Designing a minibinder against Nob1

The surface that the binder covers is made of helices and loops, where nonpolar side chains lie among charged and polar ones. It belongs to the PINc domain of the endoribonuclease Nob1 from Pyrococcus abyssi.

Target sequence: LKLVLDSSVFIQGLDIEGYTTPKVVDEVKDRESRILLESLISSGKVKVVEPSKEALRAVKNAALKTGEIEELSEADLEVLALAYELKAEVFSDDYNVQN

The 94-residue binder meets it with four strands, a loop and a helix.

Starting binder sequence: SLAAAERFARRQAERYKARYGGELKGVDVIPMPSDDGRPQYMVFLRFAFPPDADGYRTTYVVVLLIRETGPDTFDVFSPKVVASKALVPEEERQ

A model of the two together, with the target as the first chain:
């Protein structure tokens, strides 16, 4: 089972094998999260893969048709596009709405 | 089929509403290119809460990639939940 990891994985300090995208890497700014991410990349446990232009276009087009394109960050779009392209599962820590 | 995907999306919406709450504001099912002949769809489920005391509204969108594996049967392989909070439009504030 292939997993695509969004930034929340690294921000939460989770050590999980899988793929991620350049925009996710760019989003991880915290020192400790960055150290974890770079360690996982250097060990080969996490692979940074850019989704194809075709996959990105398909995901962006779908989001545009629904009017949701503005709700999704560039990193979100890359994660979805890579998961679509690889038929991989996104590792999702289901977001809880604060309040 | 698209009809089956829409039925599946509505069932998923009930699960997310039960899990996170909010009011369902929209369900969109978009056919996606498929390289193996099995229909694939991208599903957007949008939920919103009433504005809070400071005038901010929380919304969340559940984005699913689904692939049809049989009659009314789908695999879900990319659940992603994105939330945001924004000041409600001026015309909606009291």
């Amino acid at each position: 089972l292939k997993l695509v990891l969004d930034s929340s994985v690294f921000i939460q300090g989770l050590d999980i094998e899988g793929y991620t995208t350049p925009k996710v890497v760019d989003e991880v700014k915290d020192r400790e999260s960055r150290i974890l991410l770079e360690s996982l990349i250097s060990s080969g446990k996490v692979k940074v893969v850019e989704p194809s232009k075709e996959a990105l276009r398909a995901v962006k087009n779908a989001a545009l048709k629904t009017g949701e394109i503005e709700e999704l960050s560039e990193a979100d779009l890359e994660v979805l596009a890579l998961a679509y392209e690889l038929k991989a599962e996104v590792f999702s820590d289901d977001y809880n709405v604060q309040n | 089929s698209l009809a089956a995907a829409e039925r599946f999306a509505r069932r998923q919406a009930e699960r997310y509403k039960a899990r996170y709450g909010g009011e369902l504001k929209g369900v969109d099912v978009i056919p996606m290119p498929s390289d193996d002949g099995r229909p694939q769809y991208m599903v957007f489920l949008r939920f919103a809460f009433p504005p809070d005391a400071d005038g901010y509204r929380t919304t969340y969108v559940v984005v699913l990639l689904i692939r049809e594996t049989g009659p009314d049967t789908f695999d879900v392989f990319s659940p992603k939940v994105v939330a945001s909070k924004a000041l409600v439009p001026e015309e909606e504030r009291q």

Every structure and every effect on binding described here is computed, not measured. Each round makes replacements in the current lead, the best binder so far, beginning with the starting design.

Round 1. Problem: Do L65F and K80M leave binding unchanged? Solution: Yes, predicted binding is about the same, and neither is kept. On binder strand 3, F65 trades the target's A83 for V59 and L80. On strand 4, M80 gives up lysine's salt bridges to target D6 and D76 but reaches V79. New packing may offset lost charge pairing.

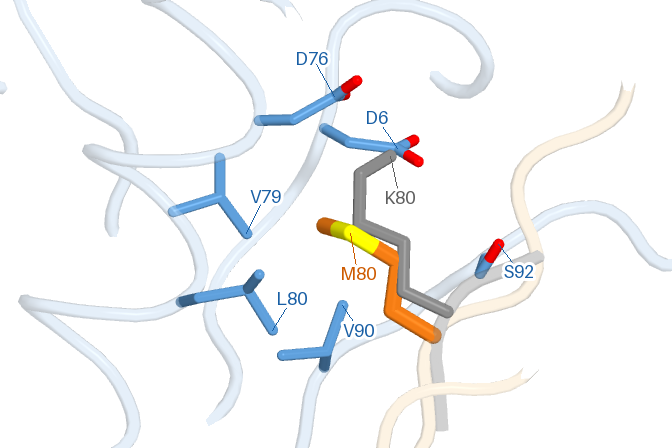
K80M near target D6, D76, V79 and L80, with the old side chain gray, the new one orange and target residues blue. Here and below, any dashes link polar atoms that lie close in one sampled model; the discussion ignores those that don't recur across predictions.

Round 2. Problem: If V27I, L65F and K80M were the only differences from the current lead, would binding remain the same? Solution: No, predicted binding would probably decrease, so the lead stays. Binder M80 packs as in round 1, while F65 misses target V59. The added replacement, V27I on strand 1, has no stable target contact before or after, so any cost is presumably indirect.

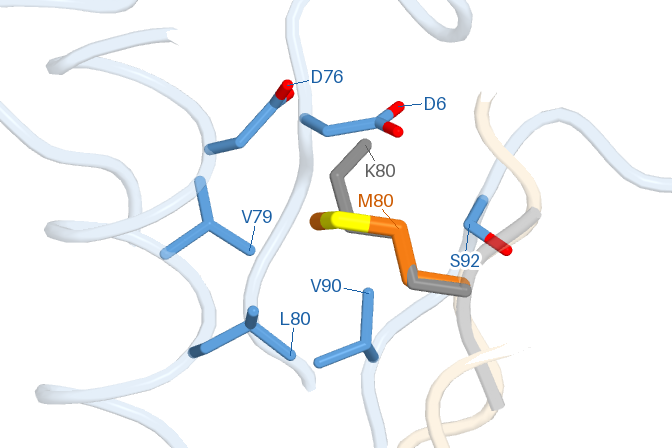
K80M beside target D6, D76, V79 and L80.

Round 3. Problem: Do A3E and L65F render the binder less effective? Solution: No, it is predicted to be about equally effective, and neither is kept. Position 3, in the binder's helix, stays out of the interface. The ring of F65 again exchanges target A83 for V59 and L80 while retaining Y84, apparently an even trade.

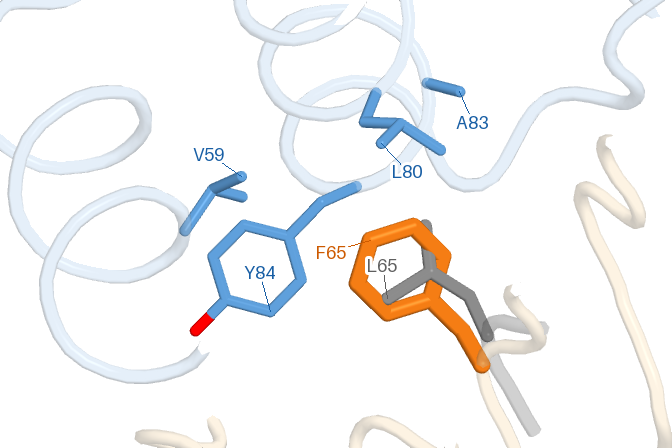
L65F among target V59, L80, A83 and Y84.

Round 4. Problem: Where does the variant with Y20F and V81Y land relative to the current lead? Solution: Below it in predicted binding. Without its hydroxyl, binder residue 20 loses a hydrogen bond to target D94 and rests against V97. Binder Y81 gains packing and a backbone hydrogen bond with that aspartate, but binder R19 loses its salt bridge to it. The new contacts may not repay the old.

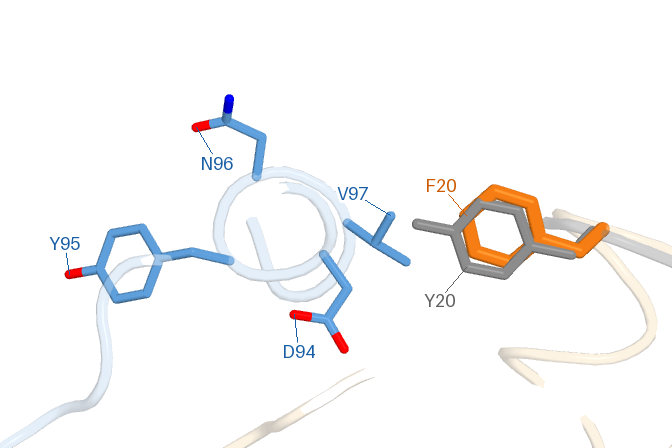
Y20F near target D94 and V97.

Round 5. Problem: How is binding affected by D28H and V63M? Solution: Very negatively, the prediction says. Binder residue 28 still lies against target T66, while M63 on strand 3 keeps target L80 and adds L72. Binder K80 loses its packing with target L80. The longer methionine may crowd the interface, but these small contact changes hardly explain so large a drop.

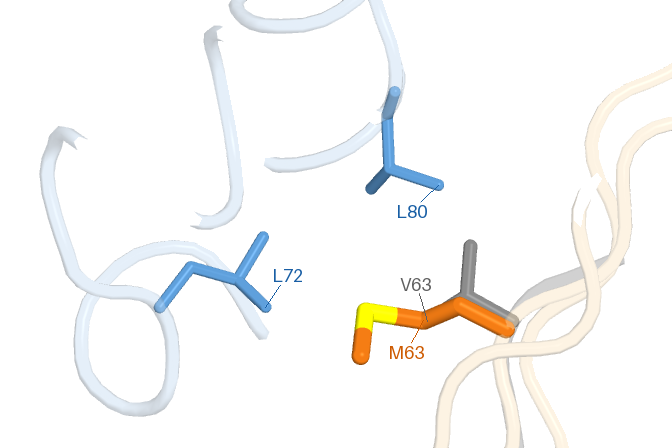
V63M with target L72 and L80.

Round 6. Problem: Do M32V, F44Y and T58A leave binding unchanged? Solution: No, predicted binding falls sharply. In the current lead, binder M32 covers target A58, V59 and Y84, binder F44 covers target A62, A63, T66 and E68, and binder T58 has no lasting contact. The variant cannot be placed reliably on the target, so its contacts and the cause remain unknown.

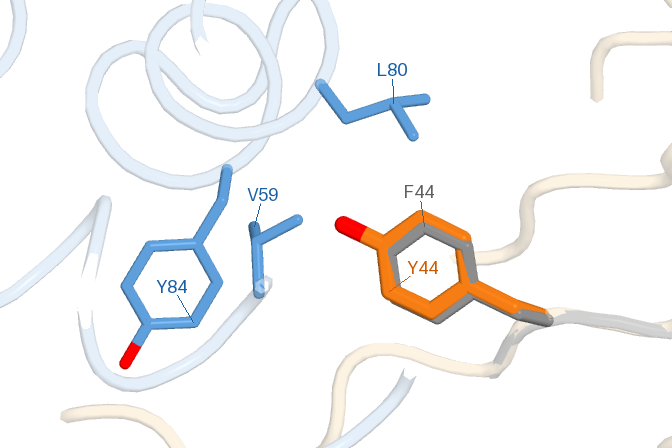
F44Y, with the old binder laid onto the new pose, near target V59, L80 and Y84.

Round 7. Problem: If L65F, P79Q and K80M were the only differences, would binding remain the same? Solution: No, it is predicted to increase, and this variant becomes the current lead. Binder F65 meets target V59, L80 and Y84, and M80 exchanges salt bridges for packing that extends to target V79 and V90. Only P79Q separates this design from round 1, yet glutamine, like proline, merely grazes target V90. Removing proline, which suits strands poorly, may let strand 4 settle better.

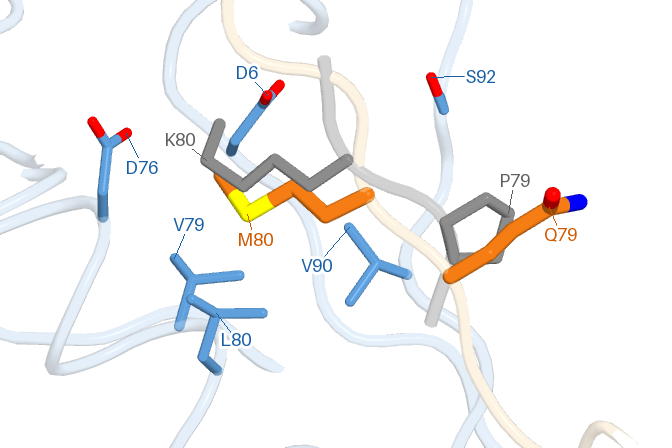
K80M and P79Q near target D76, V79, L80 and V90.

Round 8. Problem: Do V27I and R67I render the binder less effective? Solution: No, it is predicted to be slightly more effective, and both are carried forward. Neither position holds a steady contact with the target before or after, so contacts do not explain the gain. Both lie in strands, which the branched side chain of isoleucine generally suits.

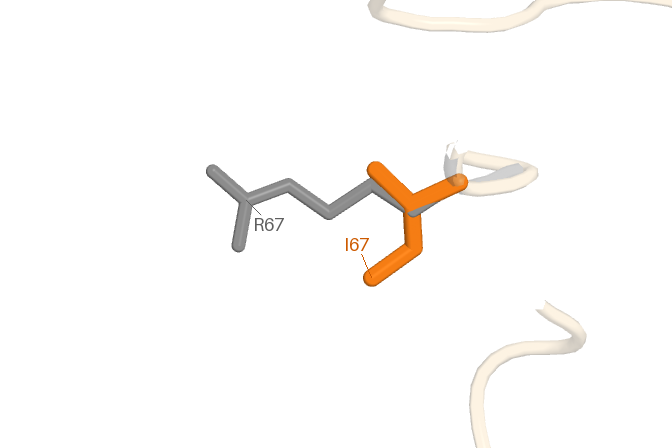
R67I, with no target residue close enough to be drawn.

Round 9. Problem: Where does the variant with F44V and M80S land? Solution: Far below the current lead in predicted binding. On binder strand 2, valine keeps only target T66, losing A62, A63 and E68. Serine keeps only target V90, losing D76, V79 and L80. Both shorter side chains probably leave gaps, though their costs cannot be separated.

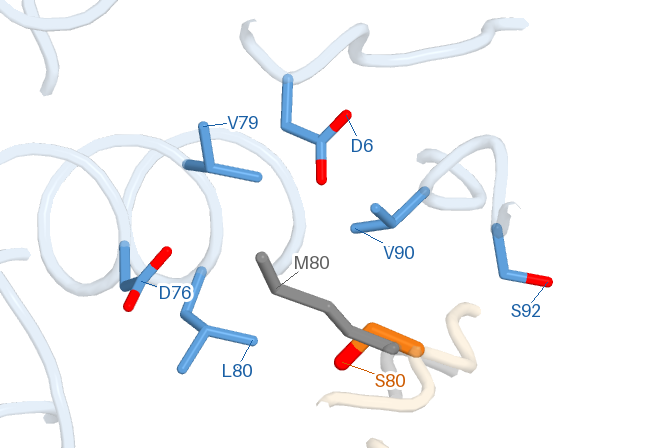
M80S near target D76, V79, L80 and V90.

Round 10. Problem: How is binding affected by M32V and F44Y? Solution: Negatively, as modelled. In the binder's loop, V32 retains target Y84 but no longer reaches A58 or V59. Binder Y44 forms a hydrogen bond to the backbone of target A63 and loses A62. The added bond seems too little to make up for the lost packing.

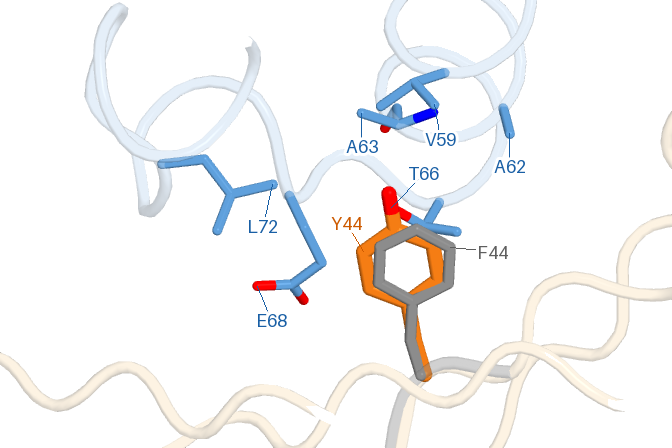
F44Y against target A62, A63, T66 and E68.

Round 11. Problem: Do D35E and F65W leave binding unchanged? Solution: No, computed binding drops steeply. Binder residue 35 loses a salt bridge to target K87, which binder D36 takes over. Tryptophan touches the same residues as phenylalanine, but binder M32 and M42 both lose target V59, suggesting that the larger ring displaces its neighbours.

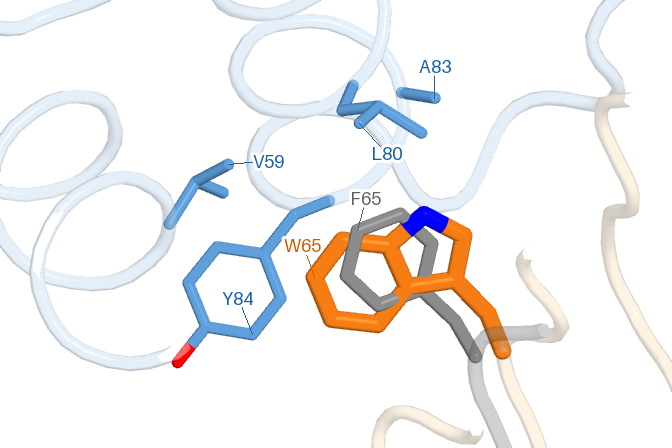
F65W among target V59, L80, A83 and Y84.

Round 12. Problem: If Y20F and D28E were the only differences, would binding remain the same? Solution: Yes, it is expected to stay about level, and the current lead stands. Binder residue 20 moves from target D94 and V97 to Y95, while binder Y16 and R19 pick up target V97. Glutamate meets target T66 just as aspartate does. The binder's helix seems able to rearrange its contacts.

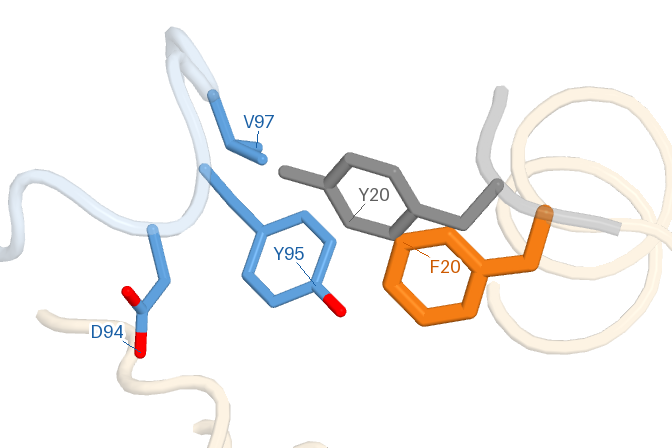
Y20F near target D94, Y95 and V97.

Round 13. Problem: Do R19Y, D28T and M80R render the binder less effective? Solution: Yes, far less effective by prediction. Binder Y19 gains contacts with target D94 and V97, and binder T28 keeps target T66. Arginine at 80 restores salt bridges to target D6 and D76 but loses V79, while binder I30 and F44 lose target T66 and E68, respectively. Accommodating a bulky charged group may cost more than the bridges return, though no replacement is isolated.

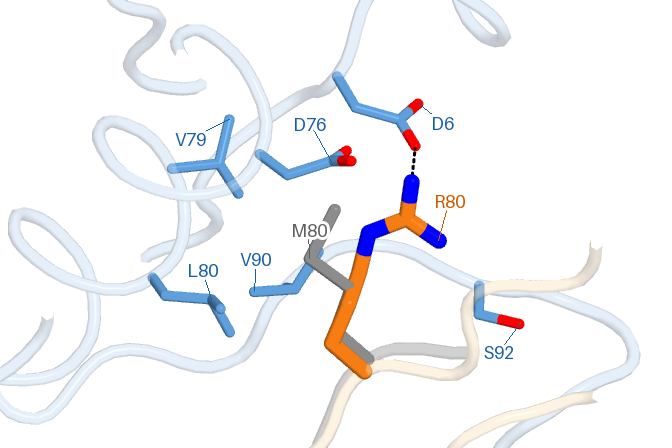
M80R with target D6, D76, V79 and L80.

Round 14. Problem: Where does the variant with F44D and F65Y land? Solution: Far below the current lead in modelled binding. Binder D44 loses target A62 and A63 and brings a negative charge close to target E68, probably repelling it. Binder Y65 gains a hydrogen bond to the backbone of target L80 but loses V59. Both put polar groups where nonpolar packing appears useful.

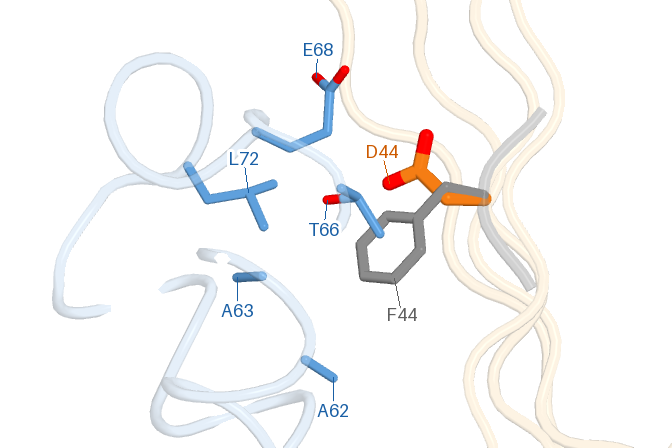
F44D beside target A62, A63, T66 and E68.

Round 15. Problem: How is binding affected by M42L and R46H? Solution: Negatively, by a large predicted margin. On binder strand 2, L42 loses target V59 and only brushes A62, while H46 replaces a salt bridge to target E68 with a hydrogen bond and packing. Binder M32 and F65 also lose target V59, so disruption of that nonpolar cluster is a plausible cause.

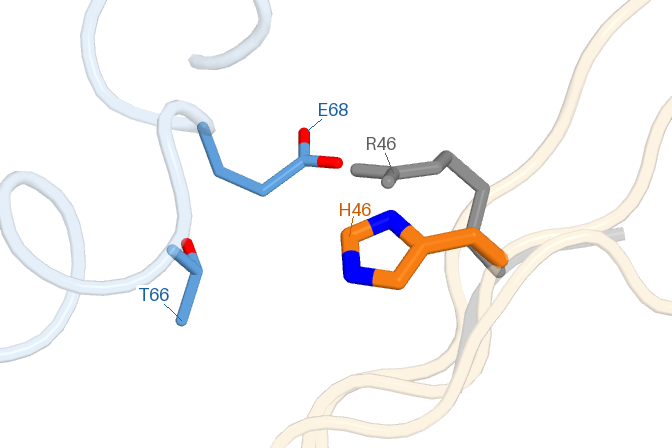
R46H near target T66 and E68.

Round 16. Problem: Do R11A, R46K and I67V leave binding unchanged? Solution: Yes, predicted binding is essentially unchanged, and none is kept. Binder positions 11 and 67 have no steady target partner in either form. Lysine at 46 scarcely reaches target E68, which suggests that arginine's salt bridge there is dispensable.

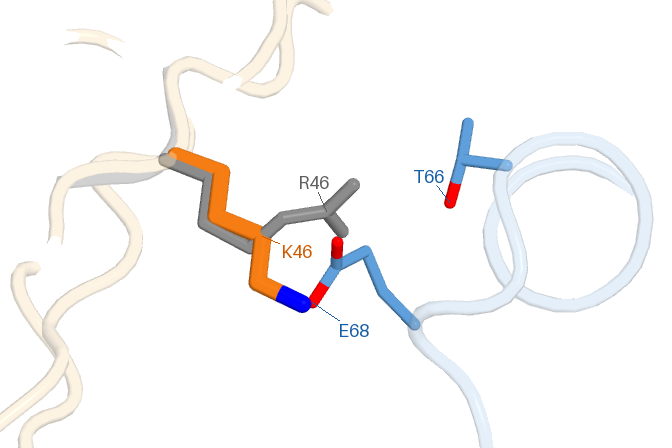
R46K near target T66 and E68.

Round 17. Problem: If R46A and Y60T were the only differences, would binding remain the same? Solution: No, it is predicted to decrease. Alanine gives up the salt bridge to target E68, and threonine on strand 3 loses tyrosine's packing against target V97, as does binder Y20. Given round 16, lost packing is the likelier cause, although alanine also removes bulk that lysine retains.

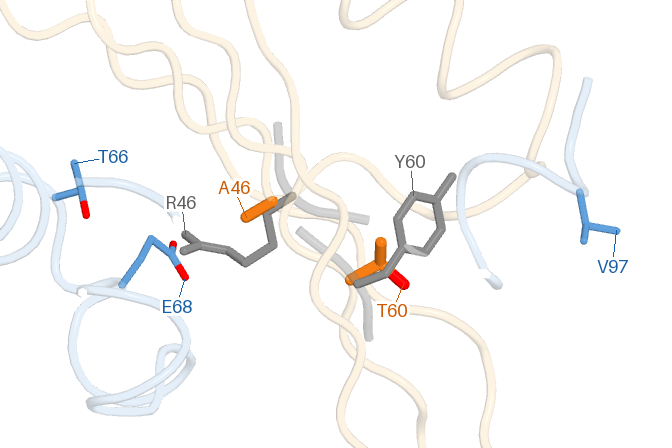
R46A and Y60T with target T66, E68 and V97.

Round 18. Problem: Do F49L and P51I render the binder less effective? Solution: No, it is predicted to be slightly more effective, and both are kept. Neither original residue steadily contacts the target. Binder L49 on strand 2 just skims target V97, and I51 in a loop gains no partner, so contacts say little about why.

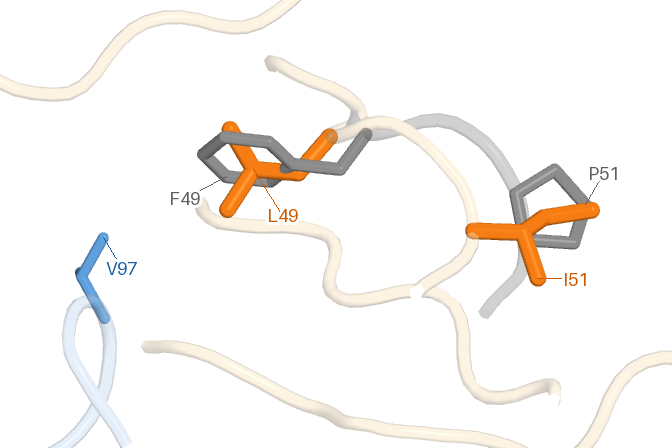
F49L and P51I with target V97.

The best design overall comes from round 18 and carries V27I, F49L, P51I, L65F, R67I, P79Q and K80M. Its predicted binding is far better than that of the starting design, and its interface is modelled with confidence.

Final binder sequence: SLAAAERFARRQAERYKARYGGELKGIDVIPMPSDDGRPQYMVFLRFALPIDADGYRTTYVVVLFIIETGPDTFDVFSQMVVASKALVPEEERQ

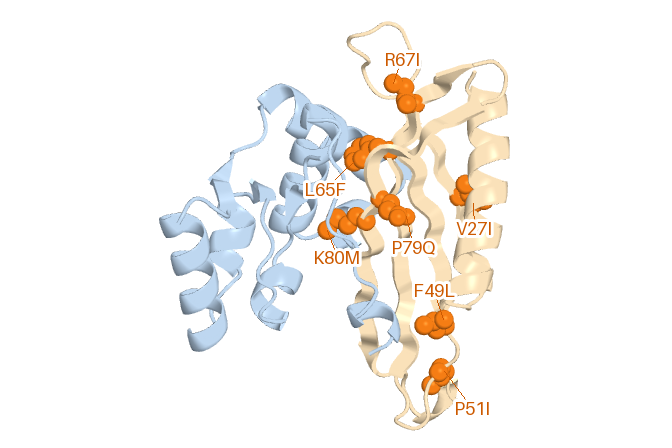
The final complex, with the target pale blue, the binder pale orange and side chains that differ from the start as orange spheres.

What, then, does this target want? The predictions favor nonpolar side chains of well-matched size across its helices. Binder M32, M42 and F65 gather around target V59, with leucine also serving at 65. Binder I30 and F44 cover target A62 and T66, binder V63 meets target L80, and the rings of binder Y20 and Y60 meet target V97. On strand 4, the favored pair is methionine at 80, against target V79, L80 and V90, with glutamine rather than proline at 79. Salt bridges from binder positions 46 and 80 appear optional.

What to avoid is less certain, because the replacements come in groups. The predictions disfavor binders that shorten residue 32, 44, 60 or 80, swap methionine for leucine at 42, enlarge 63, or carry tryptophan at 65 or arginine at 80. They also disfavor those with a hydroxyl on the ring at 44 or 65, or an acid at 44 beside target E68. Above all, they favor keeping the existing packing intact over trading it for extra polar bonds.